Replacement trials on a minibinder for a phage SprT-like protein

The binder covered a patch of strands and loops on the SprT-like domain-containing protein of an uncultured Caudovirales phage. Acidic and aromatic side chains mingled across this surface, next to a loop bearing leucine, valine and proline.

Target sequence: MHIKTSGKPDKVPLKLCKEAVKFYGRKLLKEKLYHKISVTLYFEEFDKRDKNIAYCEWEYDNDRSKNFIIAVNKRLNKKQTLLSLAHEMVHLKQYATGELKDYLVKPNKSRWKGEIHNLDEIDYWDHPWEIEAHGREPGLYYRFVMMLKEQNLNAQRRKNSRM

Starting binder, 77 residues: MYDLNGYEVRIVRNPNDDDEDPLYAGLLVHADRPIPADDREAVGAAIVAFLRARGHEVVGPAHPETPRRYRVIVRRQ

Modelled complex:
Amino acid sequence: MHIKTSGKPDKVPLKLCKEAVKFYGRKLLKEKLYHKISVTLYFEEFDKRDKNIAYCEWEYDNDRSKNFIIAVNKRLNKKQTLLSLAHEMVHLKQYATGELKDYLVKPNKSRWKGEIHNLDEIDYWDHPWEIEAHGREPGLYYRFVMMLKEQNLNAQRRKNSRM
Amino acid sequence: MYDLNGYEVRIVRNPNDDDEDPLYAGLLVHADRPIPADDREAVGAAIVAFLRARGHEVVGPAHPETPRRYRVIVRRQ
Repeated sequence: MHIKTSGKPDKVPLKLCKEAVKFYGRKLLKEKLYHKISVTLYFEEFDKRDKNIAYCEWEYDNDRSKNFIIAVNKRLNKKQTLLSLAHEMVHLKQYATGELKDYLVKPNKSRWKGEIHNLDEIDYWDHPWEIEAHGREPGLYYRFVMMLKEQNLNAQRRKNSRM
Repeated sequence: MYDLNGYEVRIVRNPNDDDEDPLYAGLLVHADRPIPADDREAVGAAIVAFLRARGHEVVGPAHPETPRRYRVIVRRQ
């Protein structure tokens, strides 16, 4: 996965955010697809009238895109930042695999796993792609945090064993 | 690539939009930075005017999808 960044979060190291995105990508994507993905991470001010704290956009190709933007509110705390990155990475996976497709000329329609859904008839919280993103987000975040804790313990053990 | 109301934008035709409609196509317009809510209507109008000046038959307004992206519908030529 190729990662570009613009801006930086206020309350979490940028390097940690990049590590999280790589970790989430390896959990969500098969290896061949993971290495084809390019994502640009934006950490920026959000307008107070915008309700979103993050979003994911596909670029160029609405079907099985390989190029993405993820934007996150730079003011979020560390936990919220890492959770938001997990949520948006699930959407990246959904677009990259072709599980989810947006329509440009017919924006009230989405294709989910080959089936057309009419968004005028379905509440946001019943969208299958949002159910997956909310459902996977806590587990992806938890796994990342546990990996960091294990890395810190191993580094400390190596330092102590030299003494 | 283009300067519209102080924002640099790039315009991309979605290669898969032929599957949606034989008469209309979608264009994506990406801004180099987020557009504040107060500016979105004016920037949308500038996008439409720019595309029409370049010979596009624009259908309806530019639709903001995120703070950085508009969708525009044009008639296929």

Every structure described here was computed, and every gain, loss or lack of change was an estimate, not a measurement. A script chose the replacements, two per trial, and applied them to the baseline, the best design up to that point. Replaced positions always belong to the binder, and the residues they contact to the target.

Trial 1 introduced Y24K and P34R, and predicted affinity was much lower. On the third strand, K24 still lay against target V105, while loop residue R34 kept proline's contact with E44 and added a hydrogen bond to the E45 backbone. However, binder N16 lost its hydrogen bond to target N62, and binder A37 its backbone bond to target D47. A charge beside valine may also have been unfavorable.

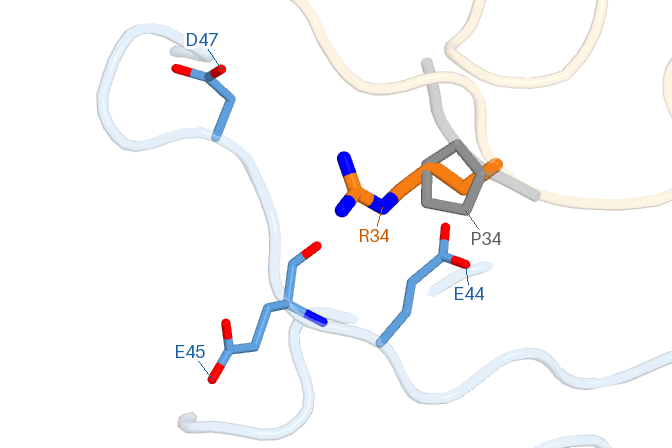
P34R near target E44, E45 and D47, with the old side chain in gray, the new one in orange and target residues in blue. Here and below, any dashes link polar atoms that lie close in one sampled model; the discussion ignores those that don't recur across predictions.

In trial 2, R10I with T66E was predicted to be strongly deleterious. Isoleucine on the second strand gave up arginine's salt bridge to target E59 and its packing on Y60. On the fourth strand, E66 retained Y55 but lost threonine's hydrogen bond to E57. Both replacements made the binder more negative, probably a poor match for these glutamates.

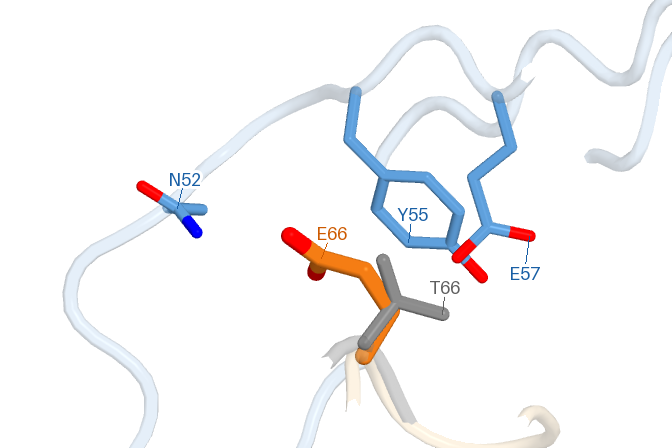
T66E with target N52, Y55 and E57.

R40L and I73E, in trial 3, gave a much lower predicted affinity. The complex could not be modelled reliably, so the new contacts were unknown. Leucine could not reproduce the salt bridge from helix residue R40 to target D50, and glutamate put a charge on the fifth strand where I73 had grazed L104 and V105.

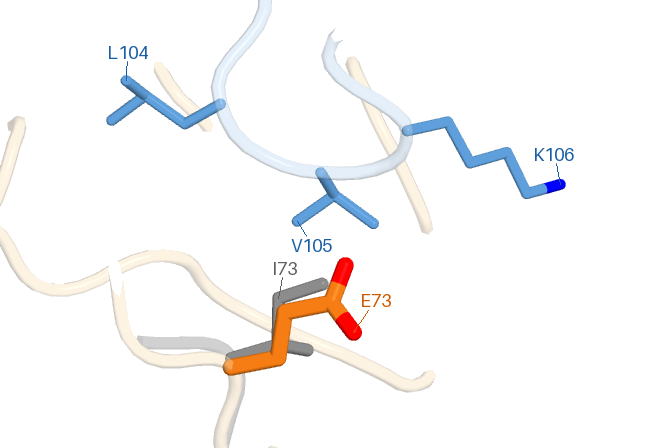
I73E with target L104, V105 and K106.

Trial 4 paired Y24F with E65R and was predicted to be beneficial. F24 rested on target V105 as tyrosine had. On the fourth strand, E65 had lacked a lasting partner, whereas R65 formed salt bridges with E57 and D102. Binder R69 also gained a salt bridge to target E57. Charge complementarity was a plausible explanation, although neither replacement was tested alone. Both entered the baseline.

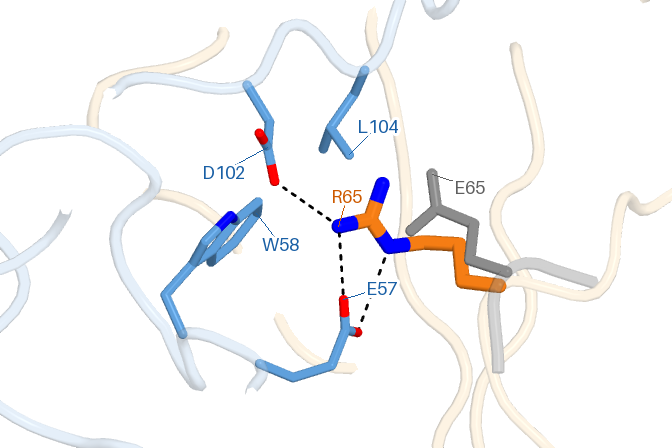
E65R with target E57, W58, D102 and L104.

With L28E and P67Y in trial 5, predicted affinity fell sharply. No trustworthy binding arrangement emerged. Strand residue L28 had packed against target W58 and L104, a hydrophobic setting likely to disfavor glutamate, and loop residue P67 against Y55. Either replacement could have been responsible.

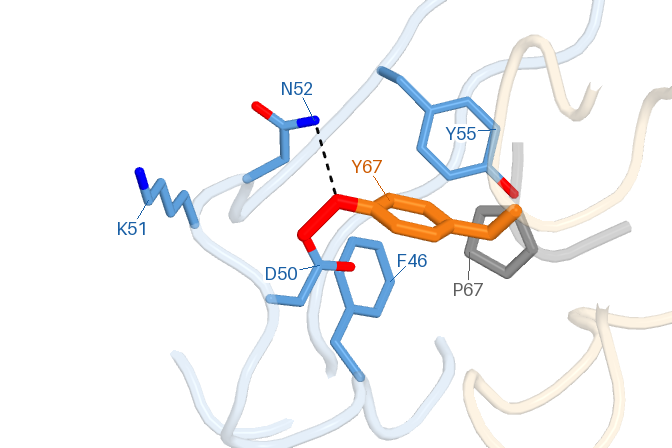
P67Y with target F46, D50, K51, N52 and Y55.

Trial 6 tested E20W and R40K, which were predicted to be highly deleterious. Neither glutamate nor tryptophan at loop position 20 held a steady contact, and the shorter K40 dropped the salt bridge to target D50. Binder F24 also left target V105, and binder A37 left target R49, suggesting a wider disturbance.

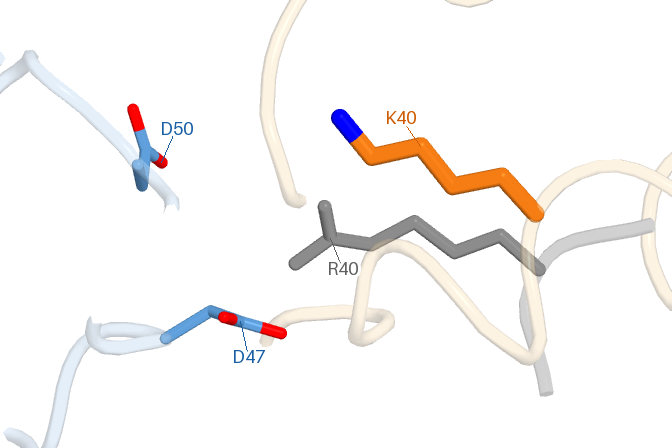
R40K with target D47 and D50.

For P67R and I73Q, in trial 7, predicted affinity was lower. R67 reached well beyond proline, forming salt bridges with target E44 and D50, bonding to the E45 backbone and packing on F46. Meanwhile, Q73 only brushed V105, which isoleucine had packed against. Binder F24 lost that valine too, and binder R65 lost its bridge to target E57. These losses may have outweighed the local gains.

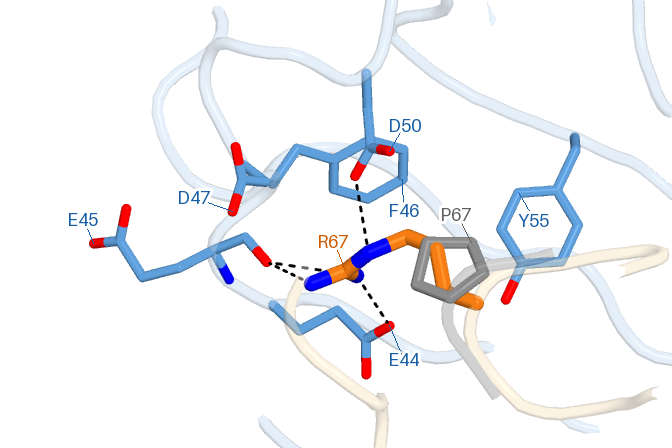
P67R with target E44, E45, F46, D47, D50 and Y55.

Trial 8, combining F24L and R69M, was predicted to be deleterious. L24 preserved the contact with target V105. On the fifth strand, R69 had paired with E57 and hydrogen-bonded to the backbone of W58 and E59, but methionine merely leaned on E57. This site appeared to need a charged hydrogen-bond donor.

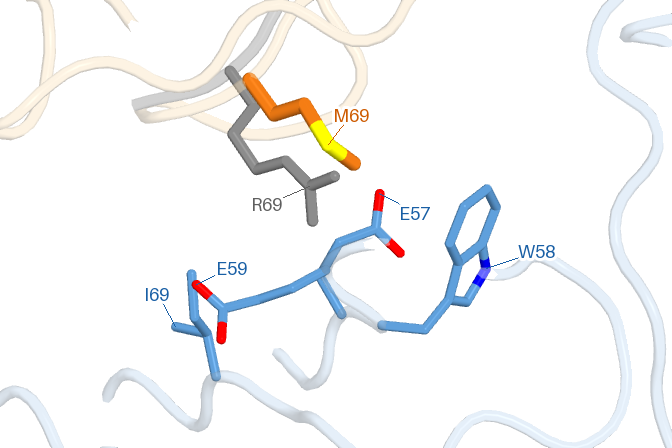
R69M with target E57, W58, E59 and I69.

Trial 9 brought P34H together with R40K, and the predicted effect was neutral. H34 extended proline's contact with target E44 into hydrogen bonds with E44, the E45 backbone and Y55, plus packing on F46. K40 again lost D50. Either histidine compensated or that bridge mattered little. The baseline was kept.

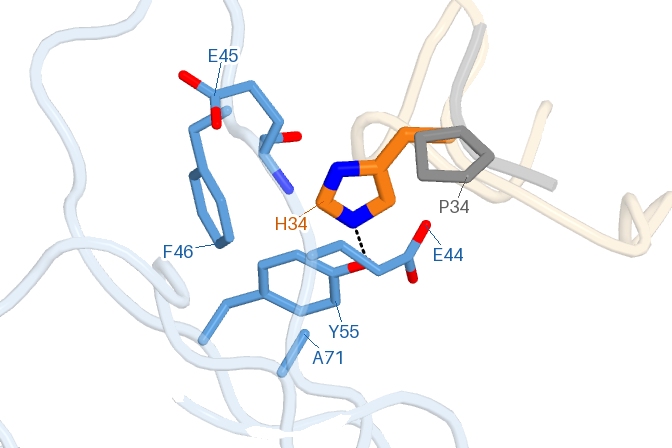
P34H with target E44, E45, F46, Y55 and A71.

E20D and F24Y left predicted affinity essentially unchanged in trial 10. D20, replacing a glutamate without a steady partner, only skimmed target Y103 and K106, and Y24 still covered V105. The restored hydroxyl seemed to matter little, and neither replacement was retained.

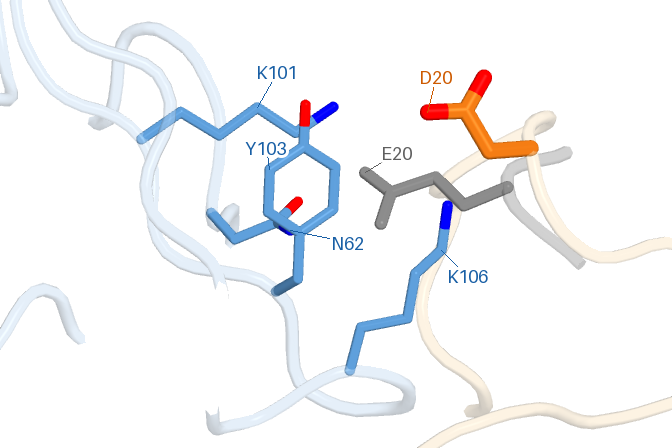
E20D with target N62, K101, Y103 and K106.

In trial 11, N16Y and H30F lowered predicted affinity greatly. Loop residue Y16 traded a hydrogen bond to target D61 for packing. On the third strand, F30 kept histidine's contact with I69 and also pressed on E59, whose backbone lost its bond from binder R69. Aromatic bulk was apparently a poor substitute for polar contacts near these acids.

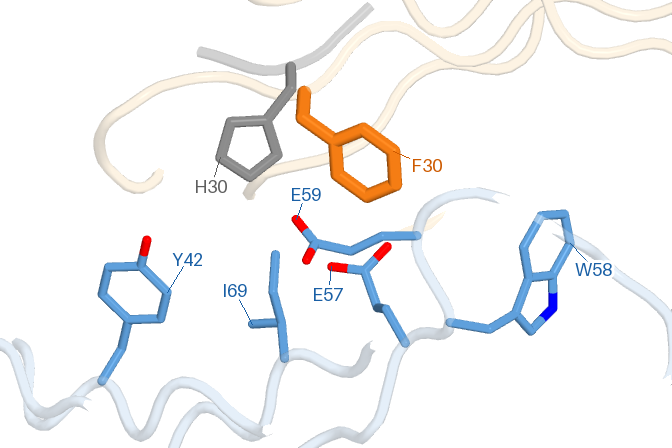
H30F with target Y42, E57, W58, E59 and I69.

Trial 12 made D38Y and R71M, a pair predicted to be strongly deleterious. Tyrosine in the first helix gave up the salt bridge to target R49 and scarcely reached it. On the fifth strand, M71 still packed on L104 but lost arginine's hydrogen bond to that backbone and its contact with P107. Binder R65 also lost its bridge to target E57, so several polar anchors disappeared together.

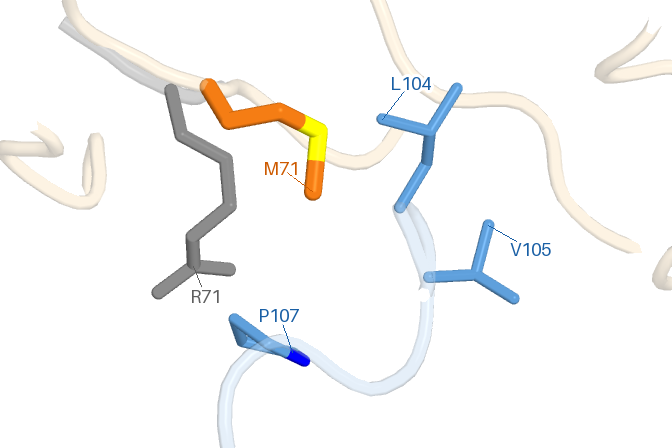
R71M with target L104, V105 and P107.

Predicted affinity was lower for F24Y and A37D in trial 13. Y24 stayed on target V105. Helix residue D37 kept alanine's backbone bond to D47, but no longer packed on R49 and brought its carboxylate close to that of D47. Repulsion was a reasonable inference, since F24Y had also appeared in a neutral pair.

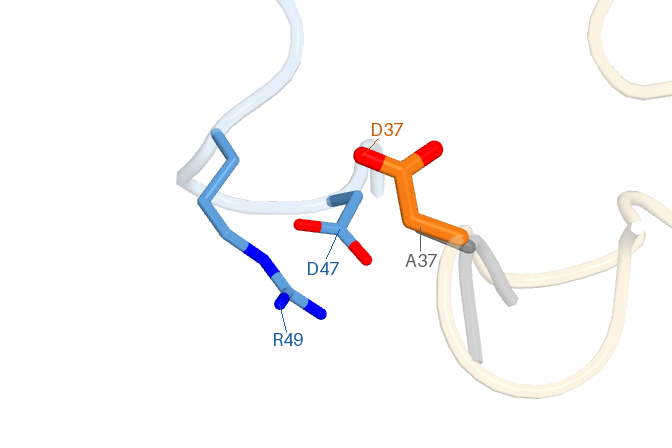
A37D with target D47 and R49.

Trial 14 examined D21N and R69A and was predicted to be deleterious. Loop residue N21 touched target V105 just as aspartate had. A69 hardly reached E57, forfeiting the salt bridge and the backbone bonds to W58 and E59. As with methionine, the missing guanidinium group offered a likely explanation.

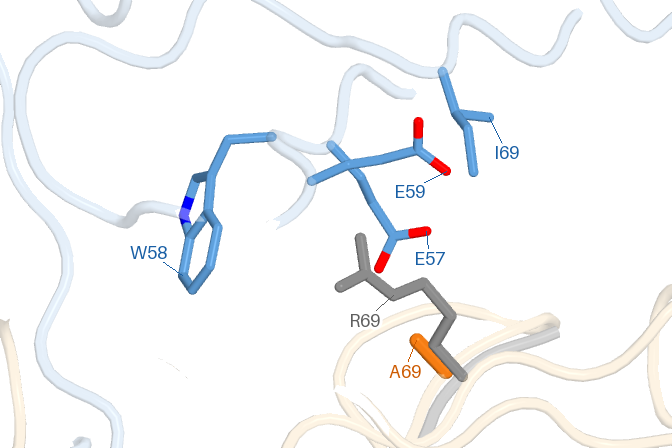
R69A with target E57, W58, E59 and I69.

F24I with I73L, in trial 15, was predicted to be neutral. Both new side chains packed against target V105, like their predecessors, suggesting that this valine accepted hydrophobic neighbors of varied shape. The baseline did not change.

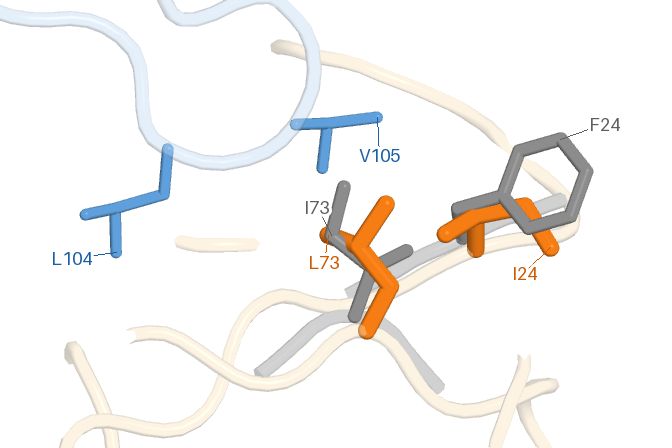
I73L and F24I with target L104 and V105.

Trial 16 used R13H and R71K, with little change in predicted affinity. Loop residue R13 had only grazed target Y60, whereas histidine bonded to its backbone and packed on W58, N62 and L104. K71 lost P107 but, unlike methionine, preserved the hydrogen bond to the L104 backbone. Binder N14 lost its bond to target N62, and gains and losses may have balanced. The pair was not carried forward.

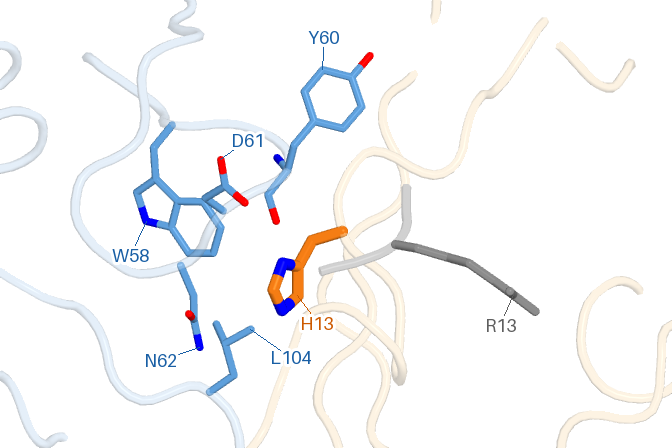
R13H with target W58, Y60, D61, N62 and L104.

In trial 17, E20D and P67K gave a lower predicted affinity. D20 gained a salt bridge to target K101 and packing on Y103. K67 abandoned proline's partner Y55 for F46 and the E45 backbone, while binder A37 lost hold of target D47 and R49. Lysine may have unsettled that loop.

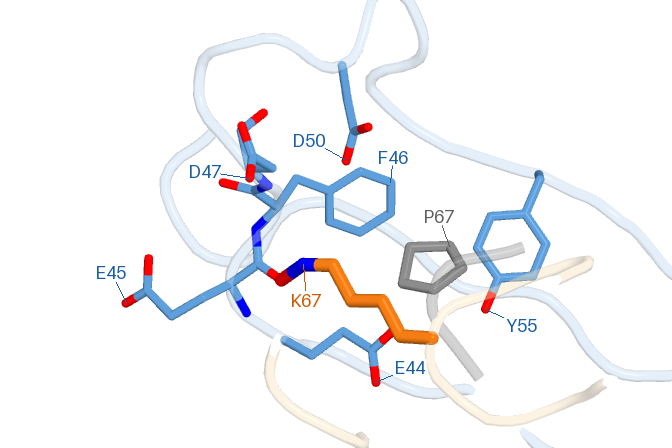
P67K with target E44, E45, F46, D47, D50 and Y55.

The N16Q and R68M replacements of trial 18 were predicted to be deleterious. The longer Q16 lost the hydrogen bond to target D61. Loop residue M68 maintained arginine's packing on Y42 but could not form its salt bridge with E44. Each thus removed a polar link to an acid, which could account for the decline.

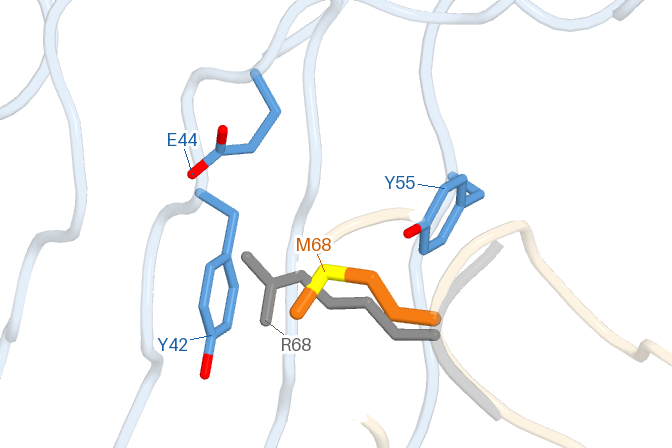
R68M with target Y42, E44 and Y55.

Trial 19 combined P67N and I73V, and predicted affinity was higher. N67 kept proline's packing on target Y55 and added hydrogen bonds to Y55 and E44. The smaller V73 made only glancing contact with L104 and V105, while binder E20 engaged target Y103 and the L104 and V105 backbone. A compact polar residue may have suited position 67, although the two effects were not separated. Both replacements were kept.

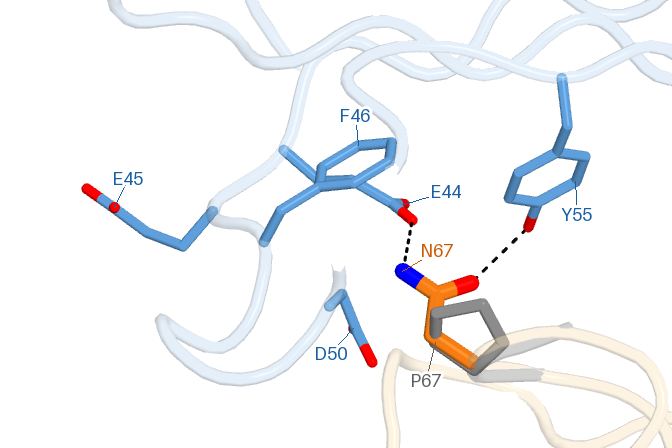
P67N with target E44, E45, F46, D50 and Y55.

This design, carrying Y24F, E65R, P67N and I73V, was the best overall, with a confidently modelled interface and a predicted affinity far above that of the start.

Final binder: MYDLNGYEVRIVRNPNDDDEDPLFAGLLVHADRPIPADDREAVGAAIVAFLRARGHEVVGPAHPRTNRRYRVVVRRQ

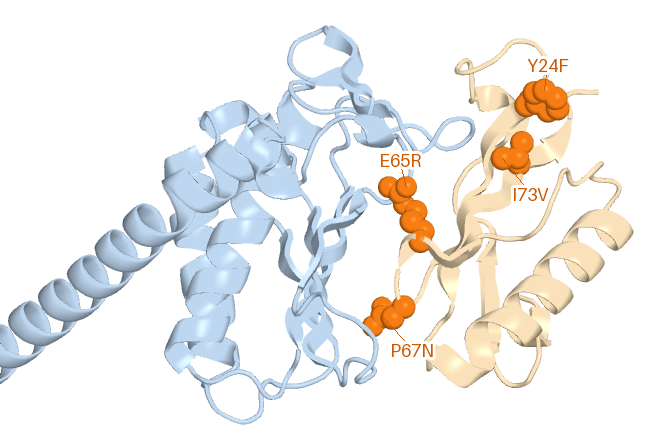
The whole final complex, with the target in pale blue, the binder in pale orange and side chains that differ from the start as orange spheres.

Although paired replacements left individual contributions uncertain, the predictions favored arginines facing the target's acids: binder R65 at E57 and D102, R69 at E57 and the W58 backbone, R68 at E44, and R10 at E59. On the binder's helix, they favored D38 opposite target R49 and a small, uncharged residue at 37, with R40 pairing with target D50. Binder position 67 fared best as asparagine, and position 71 as arginine or lysine, able to hydrogen-bond to the target's L104 backbone.

Around target W58, L104 and V105, the predictions favored hydrophobic residues at binder positions 24, 28 and 73. They disfavored designs that put charges there, added acids near target D47 or E57, placed long or bulky side chains at 67, or exchanged polar anchors for nonpolar bulk. New contacts were often of no predicted benefit when existing ones were lost elsewhere.